# Antibody Fv variants against the Bacillales protein YtzC

YtzC target sequence: MATRKSMDDFFQQCEDVIRFAQNEYNEANKQEHYNNDNYTEALNKIEETYNDLTGLAHSANGQQREQLHRMRLQLQQIQNSMILLDQ

Starting Fv, numbered sequentially along each chain: VH: QVQLVQSGAEVKKPGSSVKVSCKASGGIFSDSSFHWVRQAPGQGLEWMGGIIIIDGTTDYNQRFKGRVTITADESTSTAYMELSSLRSEDTAVYYCARNNTFLKGVNHFAYWGQGTLVTVSS VL: DIVMTQTPLSLSVTPGQPASISCRSSQSLLQIYRMILLHWYLQKPGQSPQLLIYFVSARVSGVPDRFSGSGSGTDFTLKISRVEAEDVGVYYCMQSAYSPYTFGQGTKLEIK

Computed backbone of the complex, before any changes:
């Protein structure tokens, strides 16, 4: 069972991953300071966080499940943006 | 934790069909695509086809010419592969593999089942 | 169909030494995506294949950093900076850029 502290830590981790990925997406679009290693690292962190999120949903309360659902959609959105070539 | 558990080994006669199951646990079944890859004894890996769960879209390796049917049952979180008109050269280990990318057509097979041996002999 | 050609097909390496496996596609794998859909798998003796690296260079969580991938277009490379006993098995590259998805023939890695 997830504790409130471990859930709060996970939500912070998720926000950090989304922020990291958005930064790498924005840097790639500028093409001035592009770093492919960080881009693939961000993509891998998205997949890791998604898998962790789905595992934690089973032990989450209703409010936590709603937040996990919103974060799942955010992870999905940034993943799609990073993979699609549309700039 | 994502796990894929496949049905047990089967012995079949030429001309018959086999249906292999792949039960998924962990993750969200509808977010995934499921793929089938086979390996004949002592040989390499061969992609057979896959299914995108959310909309049921399938894609098949034309080498199998309609002998393969891939389906899924969301209520049991199980994917299936049926291979018809079996021949001796269809003797192989059949793997299911799962992908967690939401974008259609972007597959890298992050998770694999344990494999199902199908032996085709007279 | 896109043919994936691996070299070498067999590799015998002294523990602690580097190894390099080449994978060449019969057509460019560049597509409409930002990422190149070229992936590497290891099949250890008696086991299912396991994903090591996807999108050319993205290392799966838990895969040691002595594994690295690189390449573009038609030429791709998997490197192991220091081979260990647990690295034995058959390595496959796979493209999923164009259907049907195709694997290389495999490279068997052995310890000398």
């Amino acid at each position: 069972m997830a504790t409130r502290k471990s859930m709060d830590d996970f939500f912070q981790q998720c926000e950090d991953v989304i922020r990291f990925a958005q930064n790498e997406y924005n840097e790639a679009n500028k093409q001035e300071h592009y770093n492919n290693d960080n881009y693939t690292e961000a993509l891998n962190k998205i997949e890791e966080t998604y898998n962790d999120l789905t595992g934690l949903a089973h032990s989450a309360n209703g409010q936590q499940r709603e937040q996990l659902h919103r974060m799942r959609l955010q992870l999905q959105q940034i993943q799609n943006s990073m993979i699609l070539l549309d700039q | 934790q994502v796990q894929l558990v496949q049905s047990g080994a089967e012995v079949k006669k030429p001309g018959s069909s086999v249906k292999v199951s792949c039960k998924a646990s962990g993750g969200i079944f509808s977010d995934s695509s499921f793929h089938w890859v086979r390996q004949a004894p002592g040989q390499g890996l061969e992609w057979m086809g896959g299914i995108i769960i959310i909309d049921g879209t399938t894609d098949y390796n034309q080498r199998f010419k309609g002998r393969v049917t891939i389906t899924a049952d969301e209520s049991t979180s199980t994917a299936y592969m049926e291979l018809s008109s079996l021949r001796s050269e269809d003797t192989a280990v059949y793997y299911c593999a799962r992908n967690n990318t939401f974008l259609k057509g972007v597959n890298h097979f992050a998770y694999w089942g344990q494999g199902t041996l199908v032996t085709v002999s007279s | 169909d896109i043919v994936m050609t691996q070299t070498p097909l067999s590799l015998s390496v002294t523990p602690g030494q580097p190894a390099s496996i080449s994978c060449r596609s019969s057509q460019s794998l560049l597509q409409i995506y930002r990422m190149i859909l070229l992936h590497w798998y290891l099949q250890k003796p008696g086991q299912s294949p396991q994903l090591l690296i996807y999108f050319v260079s993205a290392r799966v969580s838990g895969v040691p950093d002595r594994f690295s991938g690189s390449g573009s277009g038609t030429d791709f490379t998997l490197k192991i900076s220091r081979v260990e006993a647990e690295d034995v098995g058959v390595y496959y590259c796979m493209q999923s850029a164009y259907s049907p998805y195709t694997f290389g023939q495999g490279t068997k890695l052995e310890i000398k």

All structures and binding effects here are computed predictions, untested by experiment.

## Round 1: heavy-chain Thr101→Leu + light-chain Arg34→Glu

In the starting design, the first reference, heavy-chain Thr101 grazes target Glu47 and Gln79. Light-chain Arg34 lies against target Tyr39 and Met82 through Leu85, hydrogen-bonding to Asn29 and the backbone of Ile83 and Leu84.

The predicted hold on the target is far looser. No reliable pose emerges, but reversing the charge of so well-connected an arginine is a plausible cause.

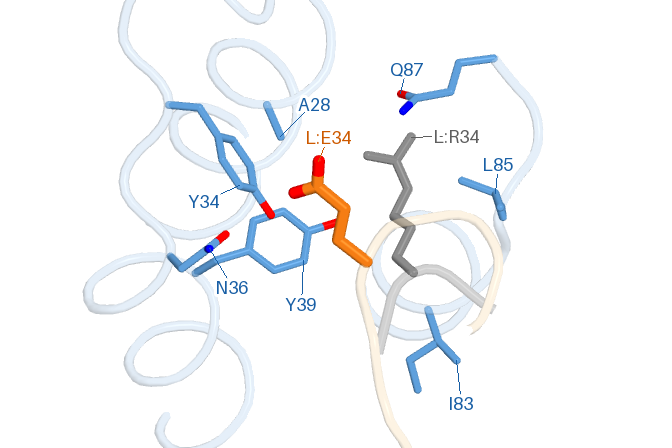
Light-chain Arg34→Glu overlaid on the reference pose, with the old side chain gray, the new one orange and target residues, including Tyr39 and Ile83, blue. In every panel, a dashed line is a polar contact in that particular model; a bond that most other predictions lack is treated as absent in the text.

## Round 2: heavy-chain Gly27→Leu + Phe102→Tyr

Heavy-chain Gly27 brushes target Thr54, and heavy-chain Phe102 rests against target Tyr50 and Gln76.

The variant is expected to be much less able to bind. It cannot be placed confidently, so contacts offer no explanation.

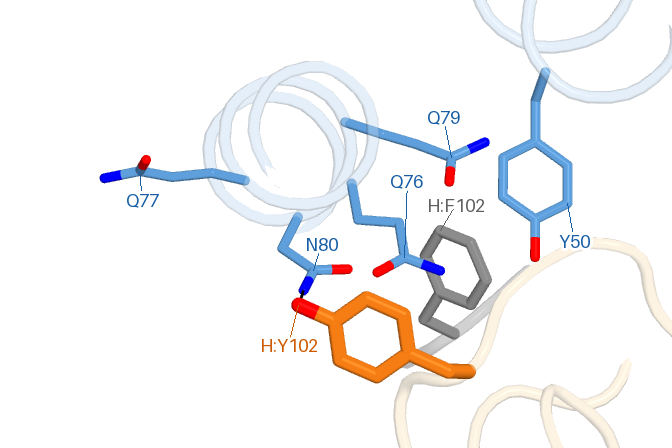
Heavy-chain Phe102→Tyr beside target Tyr50, Gln76 and Gln79.

## Round 3: light-chain Ile32→Lys + Ile36→Thr

Light-chain Ile32 shares a backbone hydrogen bond with target Leu85, while light-chain Ile36 has no lasting contact.

The computed verdict is steady binding, and the reference stands. Lysine keeps the bond, which presumably needs no particular side chain, and threonine stays unengaged.

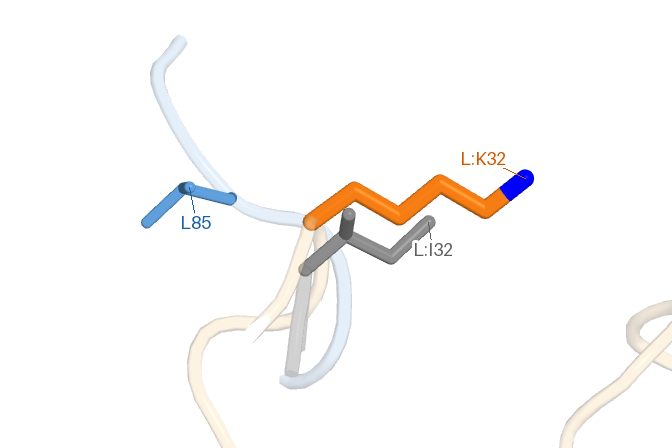
Light-chain Ile32→Lys beside target Leu85.

## Round 4: heavy-chain Leu103→Val + Ala110→Arg

Heavy-chain Leu103 sits against target Ile83 and Leu84. Heavy-chain Ala110 makes no stable contact.

Once introduced, the mutations improve predicted binding, and the variant becomes the reference. Valine retains both contacts and adds target Asn80, while arginine lies along target Glu47 and forms a salt bridge with it. Heavy-chain Asp31 also gains a hydrogen bond to target Gln76. Charge pairing, a better hydrophobic fit or both may be responsible.

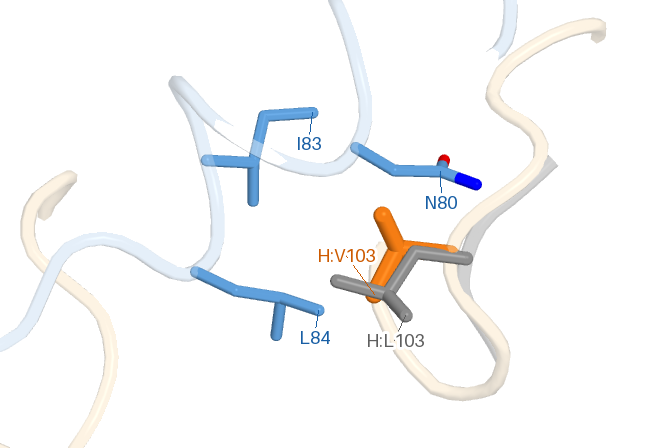
Heavy-chain Leu103→Val beside target Asn80, Ile83 and Leu84.

## Round 5: light-chain Arg34→Asn + Ser61→Trp

Light-chain Arg34 now contacts target Tyr39 and Leu85 and pairs backbones with Ile83. Light-chain Ser61 hydrogen-bonds to target Glu48.

Predicted affinity is far below that of the reference, with no dependable pose. Asparagine may lack arginine's reach, or tryptophan may crowd a small polar site.

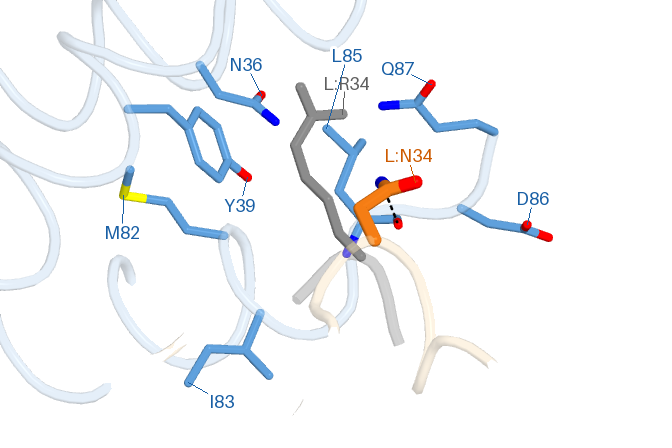
Light-chain Arg34→Asn beside target Tyr39, Ile83 and Leu85.

## Round 6: heavy-chain Phe34→Ile + light-chain Ile32→Lys

Heavy-chain Phe34 has no persistent contact, and light-chain Ile32 only skims target Asp86.

The modelled hold is neither tighter nor looser, so the reference stays. The new isoleucine is unengaged, and lysine brushes target Leu85. Hydrogen bonds from heavy-chain Asp31 to target Gln76 and from heavy-chain Asn100 to target Asn51 disappear, suggesting that neither is essential.

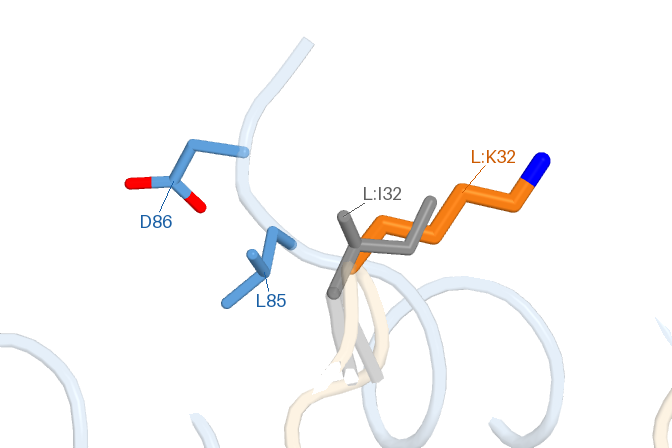
Light-chain Ile32→Lys beside target Leu85 and Asp86.

## Round 7: heavy-chain Ser32→Phe + light-chain Ile32→Lys

Heavy-chain Ser32 lacks a steady partner, while light-chain Ile32 skims target Asp86.

This variant is predicted to be better able to bind and becomes the reference. Phenylalanine meets target Tyr50, and lysine pairs backbones with target Leu85. The same two hydrogen bonds vanish as in round 6, along with the packing of heavy-chain Arg110 against target Glu47. The aromatic contact may help, since earlier lysine variants change little, but neither mutation is tested alone.

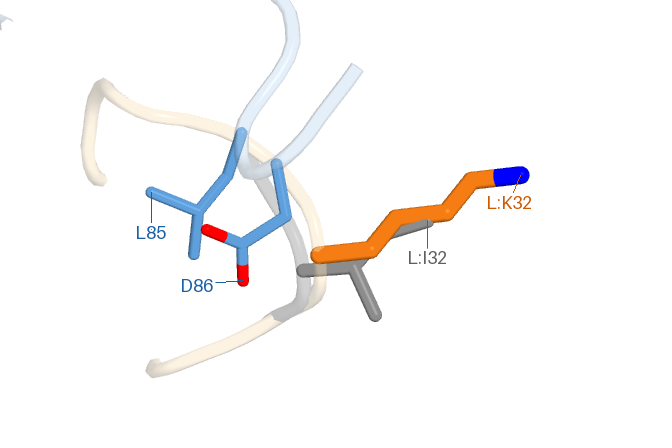
Light-chain Ile32→Lys with target Leu85 and Asp86.

## Round 8: heavy-chain Phe32→Ser + Asn100→Asp

Heavy-chain Phe32 leans on target Tyr50, and heavy-chain Asn100 touches and hydrogen-bonds to target Glu47.

The verdict on predicted binding is little change, and the reference is retained. Serine gives up target Tyr50, but aspartate now contacts it. Heavy-chain Asp31 and Arg110 recover their lost contacts, while light-chain contacts with target Thr40 and Asn44 thin out. These shifts may offset one another.

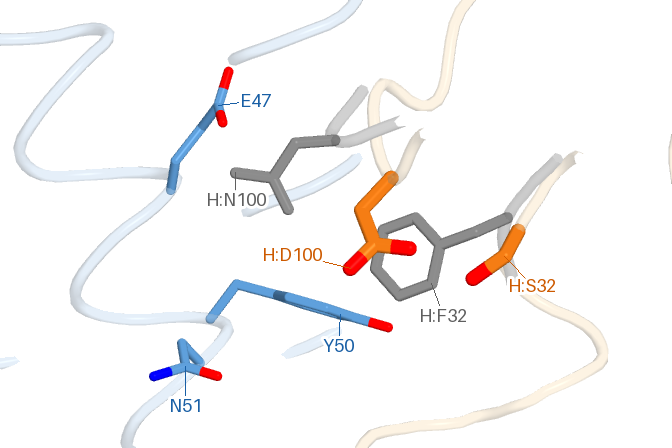
Heavy-chain Phe32→Ser + Asn100→Asp beside target Glu47, Tyr50 and Asn51.

## Round 9: heavy-chain Thr101→Ser + light-chain Tyr54→Val

Heavy-chain Thr101 contacts target Ile83. Light-chain Tyr54, a framework residue, covers target Asn44 and Glu47 and hydrogen-bonds to Asn44.

Introducing the pair impairs modelled binding. Both smaller residues make only glancing contacts, and light-chain Phe55 loses target Ile83, although heavy-chain Val103 gains target Gln79. Removing the tyrosine's ring and hydroxyl probably contributes.

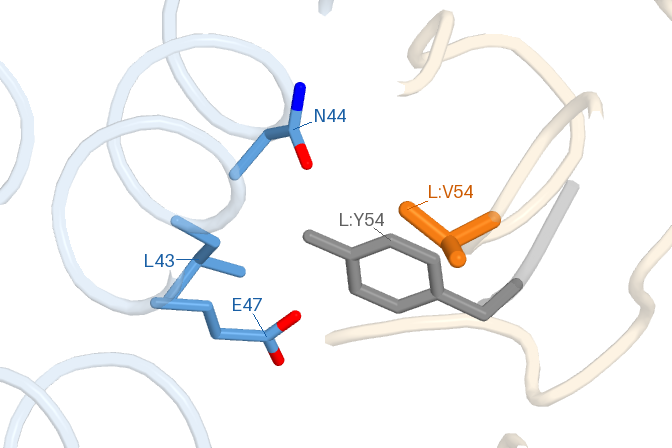
Light-chain Tyr54→Val beside target Leu43, Asn44 and Glu47.

## Round 10: light-chain Met35→Gly + Arg59→Ile

Light-chain Met35 nestles against target Tyr39 and Leu43, while light-chain Arg59 grazes target Asn44.

Against the reference, computed affinity is far lower. Isoleucine's backbone hydrogen-bonds to target Asn44, but glycine scarcely reaches target Ile83. Light-chain Arg34 stops packing against target Ile83, and light-chain Tyr54 also loses contacts. Glycine may leave a hydrophobic gap or make the loop too flexible.

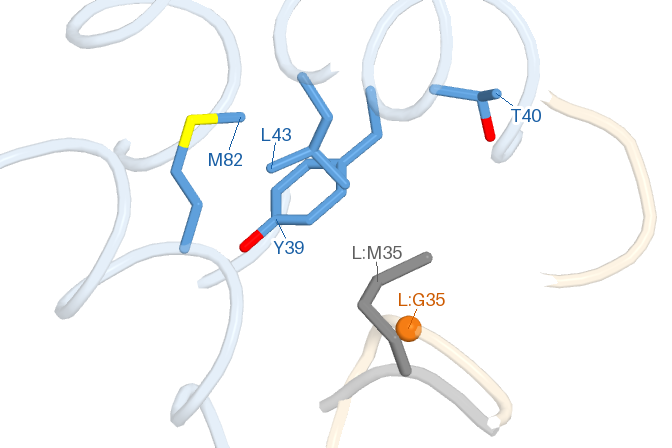
Light-chain Met35→Gly beside target Tyr39 and Leu43.

## Round 11: light-chain Met35→Gly + Ser61→Asp

Light-chain Met35 contacts target Tyr39 and Leu43, and light-chain Ser61 rests on target Glu48.

The predicted effect is a much looser hold. Glycine has no lasting contact, and aspartate sits against the similarly charged target Glu48. Repulsion may compound the loss of methionine.

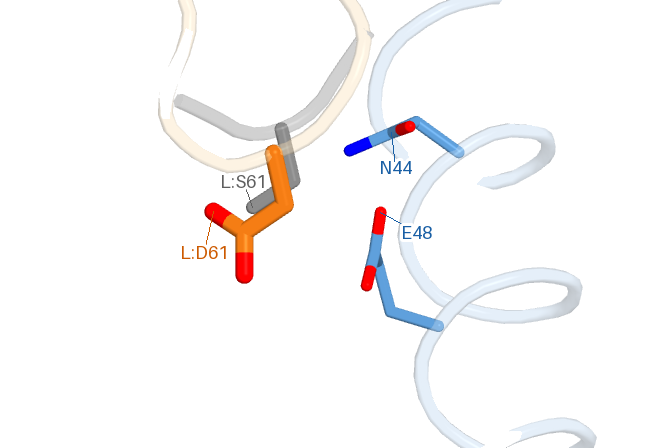
Light-chain Ser61→Asp beside target Asn44 and Glu48.

## Round 12: heavy-chain Ile28→Val + Phe32→Arg

Heavy-chain Ile28 touches target Thr54 and Arg72, while heavy-chain Phe32 meets target Tyr50.

The variant is expected to be less able to bind. Valine keeps only target Thr54, arginine still contacts target Tyr50, and light-chain Tyr33 and Tyr54 lose target Ile83 and Glu47, respectively. Valine's shorter reach or the missing aromatic ring could explain the decline.

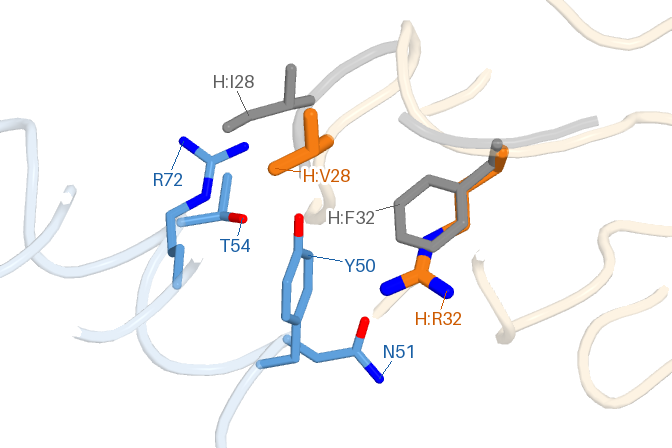
Heavy-chain Ile28→Val + Phe32→Arg beside target Tyr50, Thr54 and Arg72.

## Round 13: heavy-chain Ile52→Tyr + light-chain Ile36→Thr

Neither isoleucine makes sustained contact with the target.

The computed verdict is essentially unchanged binding, and the reference remains. Neither replacement engages the target, which probably explains the tolerance.

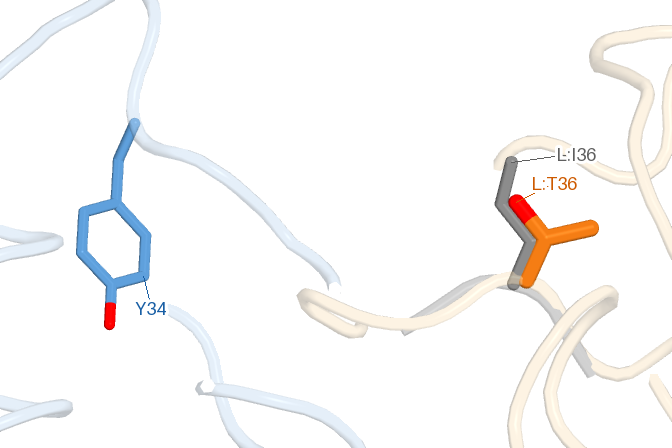
Light-chain Ile36→Thr with target Tyr34.

## Round 14: light-chain Met35→Val + Arg59→Gln

Light-chain Met35 lies against target Tyr39 and Leu43, and light-chain Arg59 brushes target Asn44.

Introduced together, the mutations improve predicted binding and are carried forward. Valine contacts target Ile83 instead, and glutamine's backbone hydrogen-bonds to target Asn44. That asparagine also gains a bond from heavy-chain Arg110, while its backbone loses one from light-chain Tyr54.

Methionine's particular contacts thus seem dispensable, and valine may supply hydrophobic bulk and rigidity that glycine cannot. Isoleucine makes the same backbone bond as glutamine in round 10, so that bond alone appears insufficient, though glutamine may still contribute.

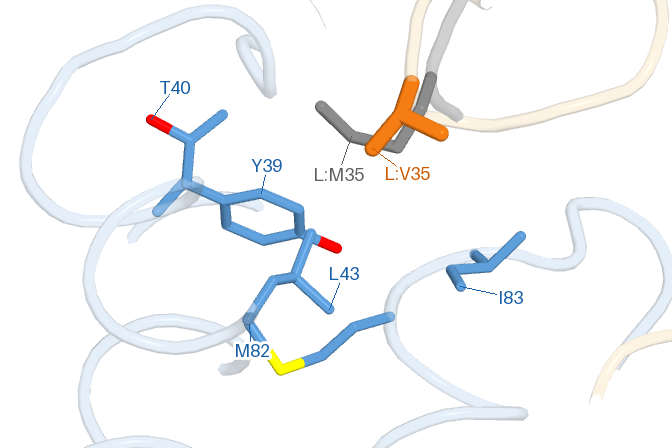
Light-chain Met35→Val beside target Tyr39, Leu43 and Ile83.

## Round 15: light-chain Tyr54→Gln + Phe55→Trp

Light-chain Tyr54 covers target Asn44 and Glu47, hydrogen-bonding to the former. Light-chain Phe55 spans target Leu43 and Ile83.

Modelled affinity falls below that of the reference. Glutamine hydrogen-bonds to target Asn44 and Glu47 without the ring's packing, and tryptophan keeps only target Leu43. Heavy-chain Arg110 loses its salt bridge and hydrogen bond, and light-chain Arg34 releases target Asn29. The added polar contact apparently cannot repay these losses.

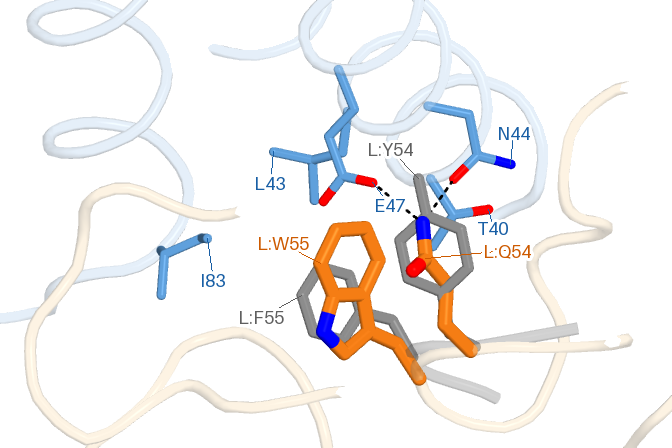
Light-chain Tyr54→Gln + Phe55→Trp beside target Leu43, Asn44, Glu47 and Ile83.

## Round 16: heavy-chain His108→Tyr + light-chain Val56→Leu

Heavy-chain His108 hydrogen-bonds to target Glu47, and light-chain Val56 skims target Asn35.

The predicted hold is looser. Tyrosine preserves the bond, and leucine makes no steady contact. Heavy-chain Arg110 loses its bond to target Asn44, and light-chain Tyr54 leaves target Glu47, perhaps because the larger ring crowds this cluster.

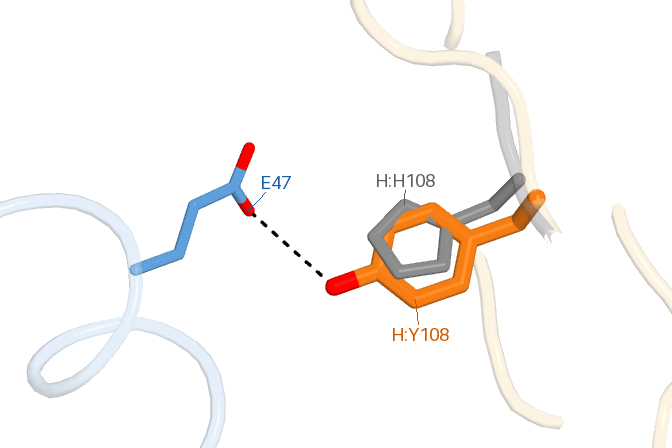
Heavy-chain His108→Tyr beside target Glu47.

## The final design

The round 14 variant ranks best overall, with predicted binding far better than the start and a moderately confident interface. It carries heavy-chain Ser32→Phe + Leu103→Val + Ala110→Arg and light-chain Ile32→Lys + Met35→Val + Arg59→Gln.

Final Fv: VH: QVQLVQSGAEVKKPGSSVKVSCKASGGIFSDFSFHWVRQAPGQGLEWMGGIIIIDGTTDYNQRFKGRVTITADESTSTAYMELSSLRSEDTAVYYCARNNTFVKGVNHFRYWGQGTLVTVSS VL: DIVMTQTPLSLSVTPGQPASISCRSSQSLLQKYRVILLHWYLQKPGQSPQLLIYFVSAQVSGVPDRFSGSGSGTDFTLKISRVEAEDVGVYYCMQSAYSPYTFGQGTKLEIK

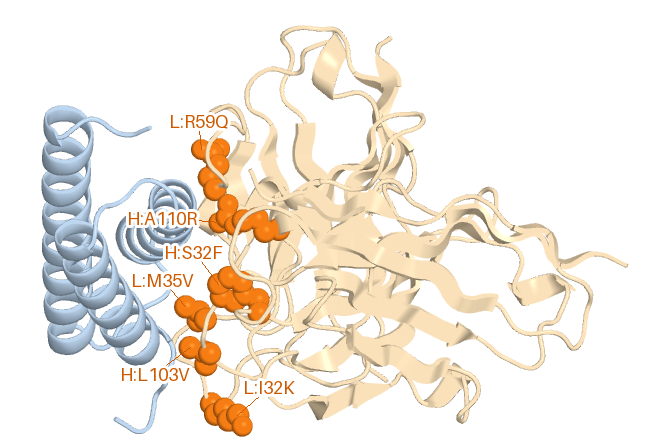
The final complex, with the target pale blue, the binder pale orange and side chains that differ from the start as orange spheres.

## What YtzC wants from a binder

Because mutations come in pairs, preferences at single positions are inferences. Around target Leu43, Ile83 and Leu84, the predictions favor hydrophobic cover: compact valines at heavy-chain 103 and 106 and light-chain 35, with aromatic light-chain Tyr33 and Phe55. Alongside them, light-chain Arg34 supplies a long, hydrogen-bonding side chain.

Around target Asn44, Glu47 and Glu48, they favor positive charge and hydrogen-bond donors: heavy-chain Arg110 and His108, aromatic light-chain Tyr54 and small light-chain Ser61. At target Tyr50, they favor the rings of heavy-chain Phe102 and, less certainly, Phe32, with heavy-chain Asp31 bridging to target Arg72.

The predictions disfavor variants that replace light-chain Arg34 or Tyr54, put glycine at light-chain 35, or place an acidic or bulky residue at light-chain 61. Tyrosine at heavy-chain 102 or 108 also appears only in variants predicted to bind more weakly.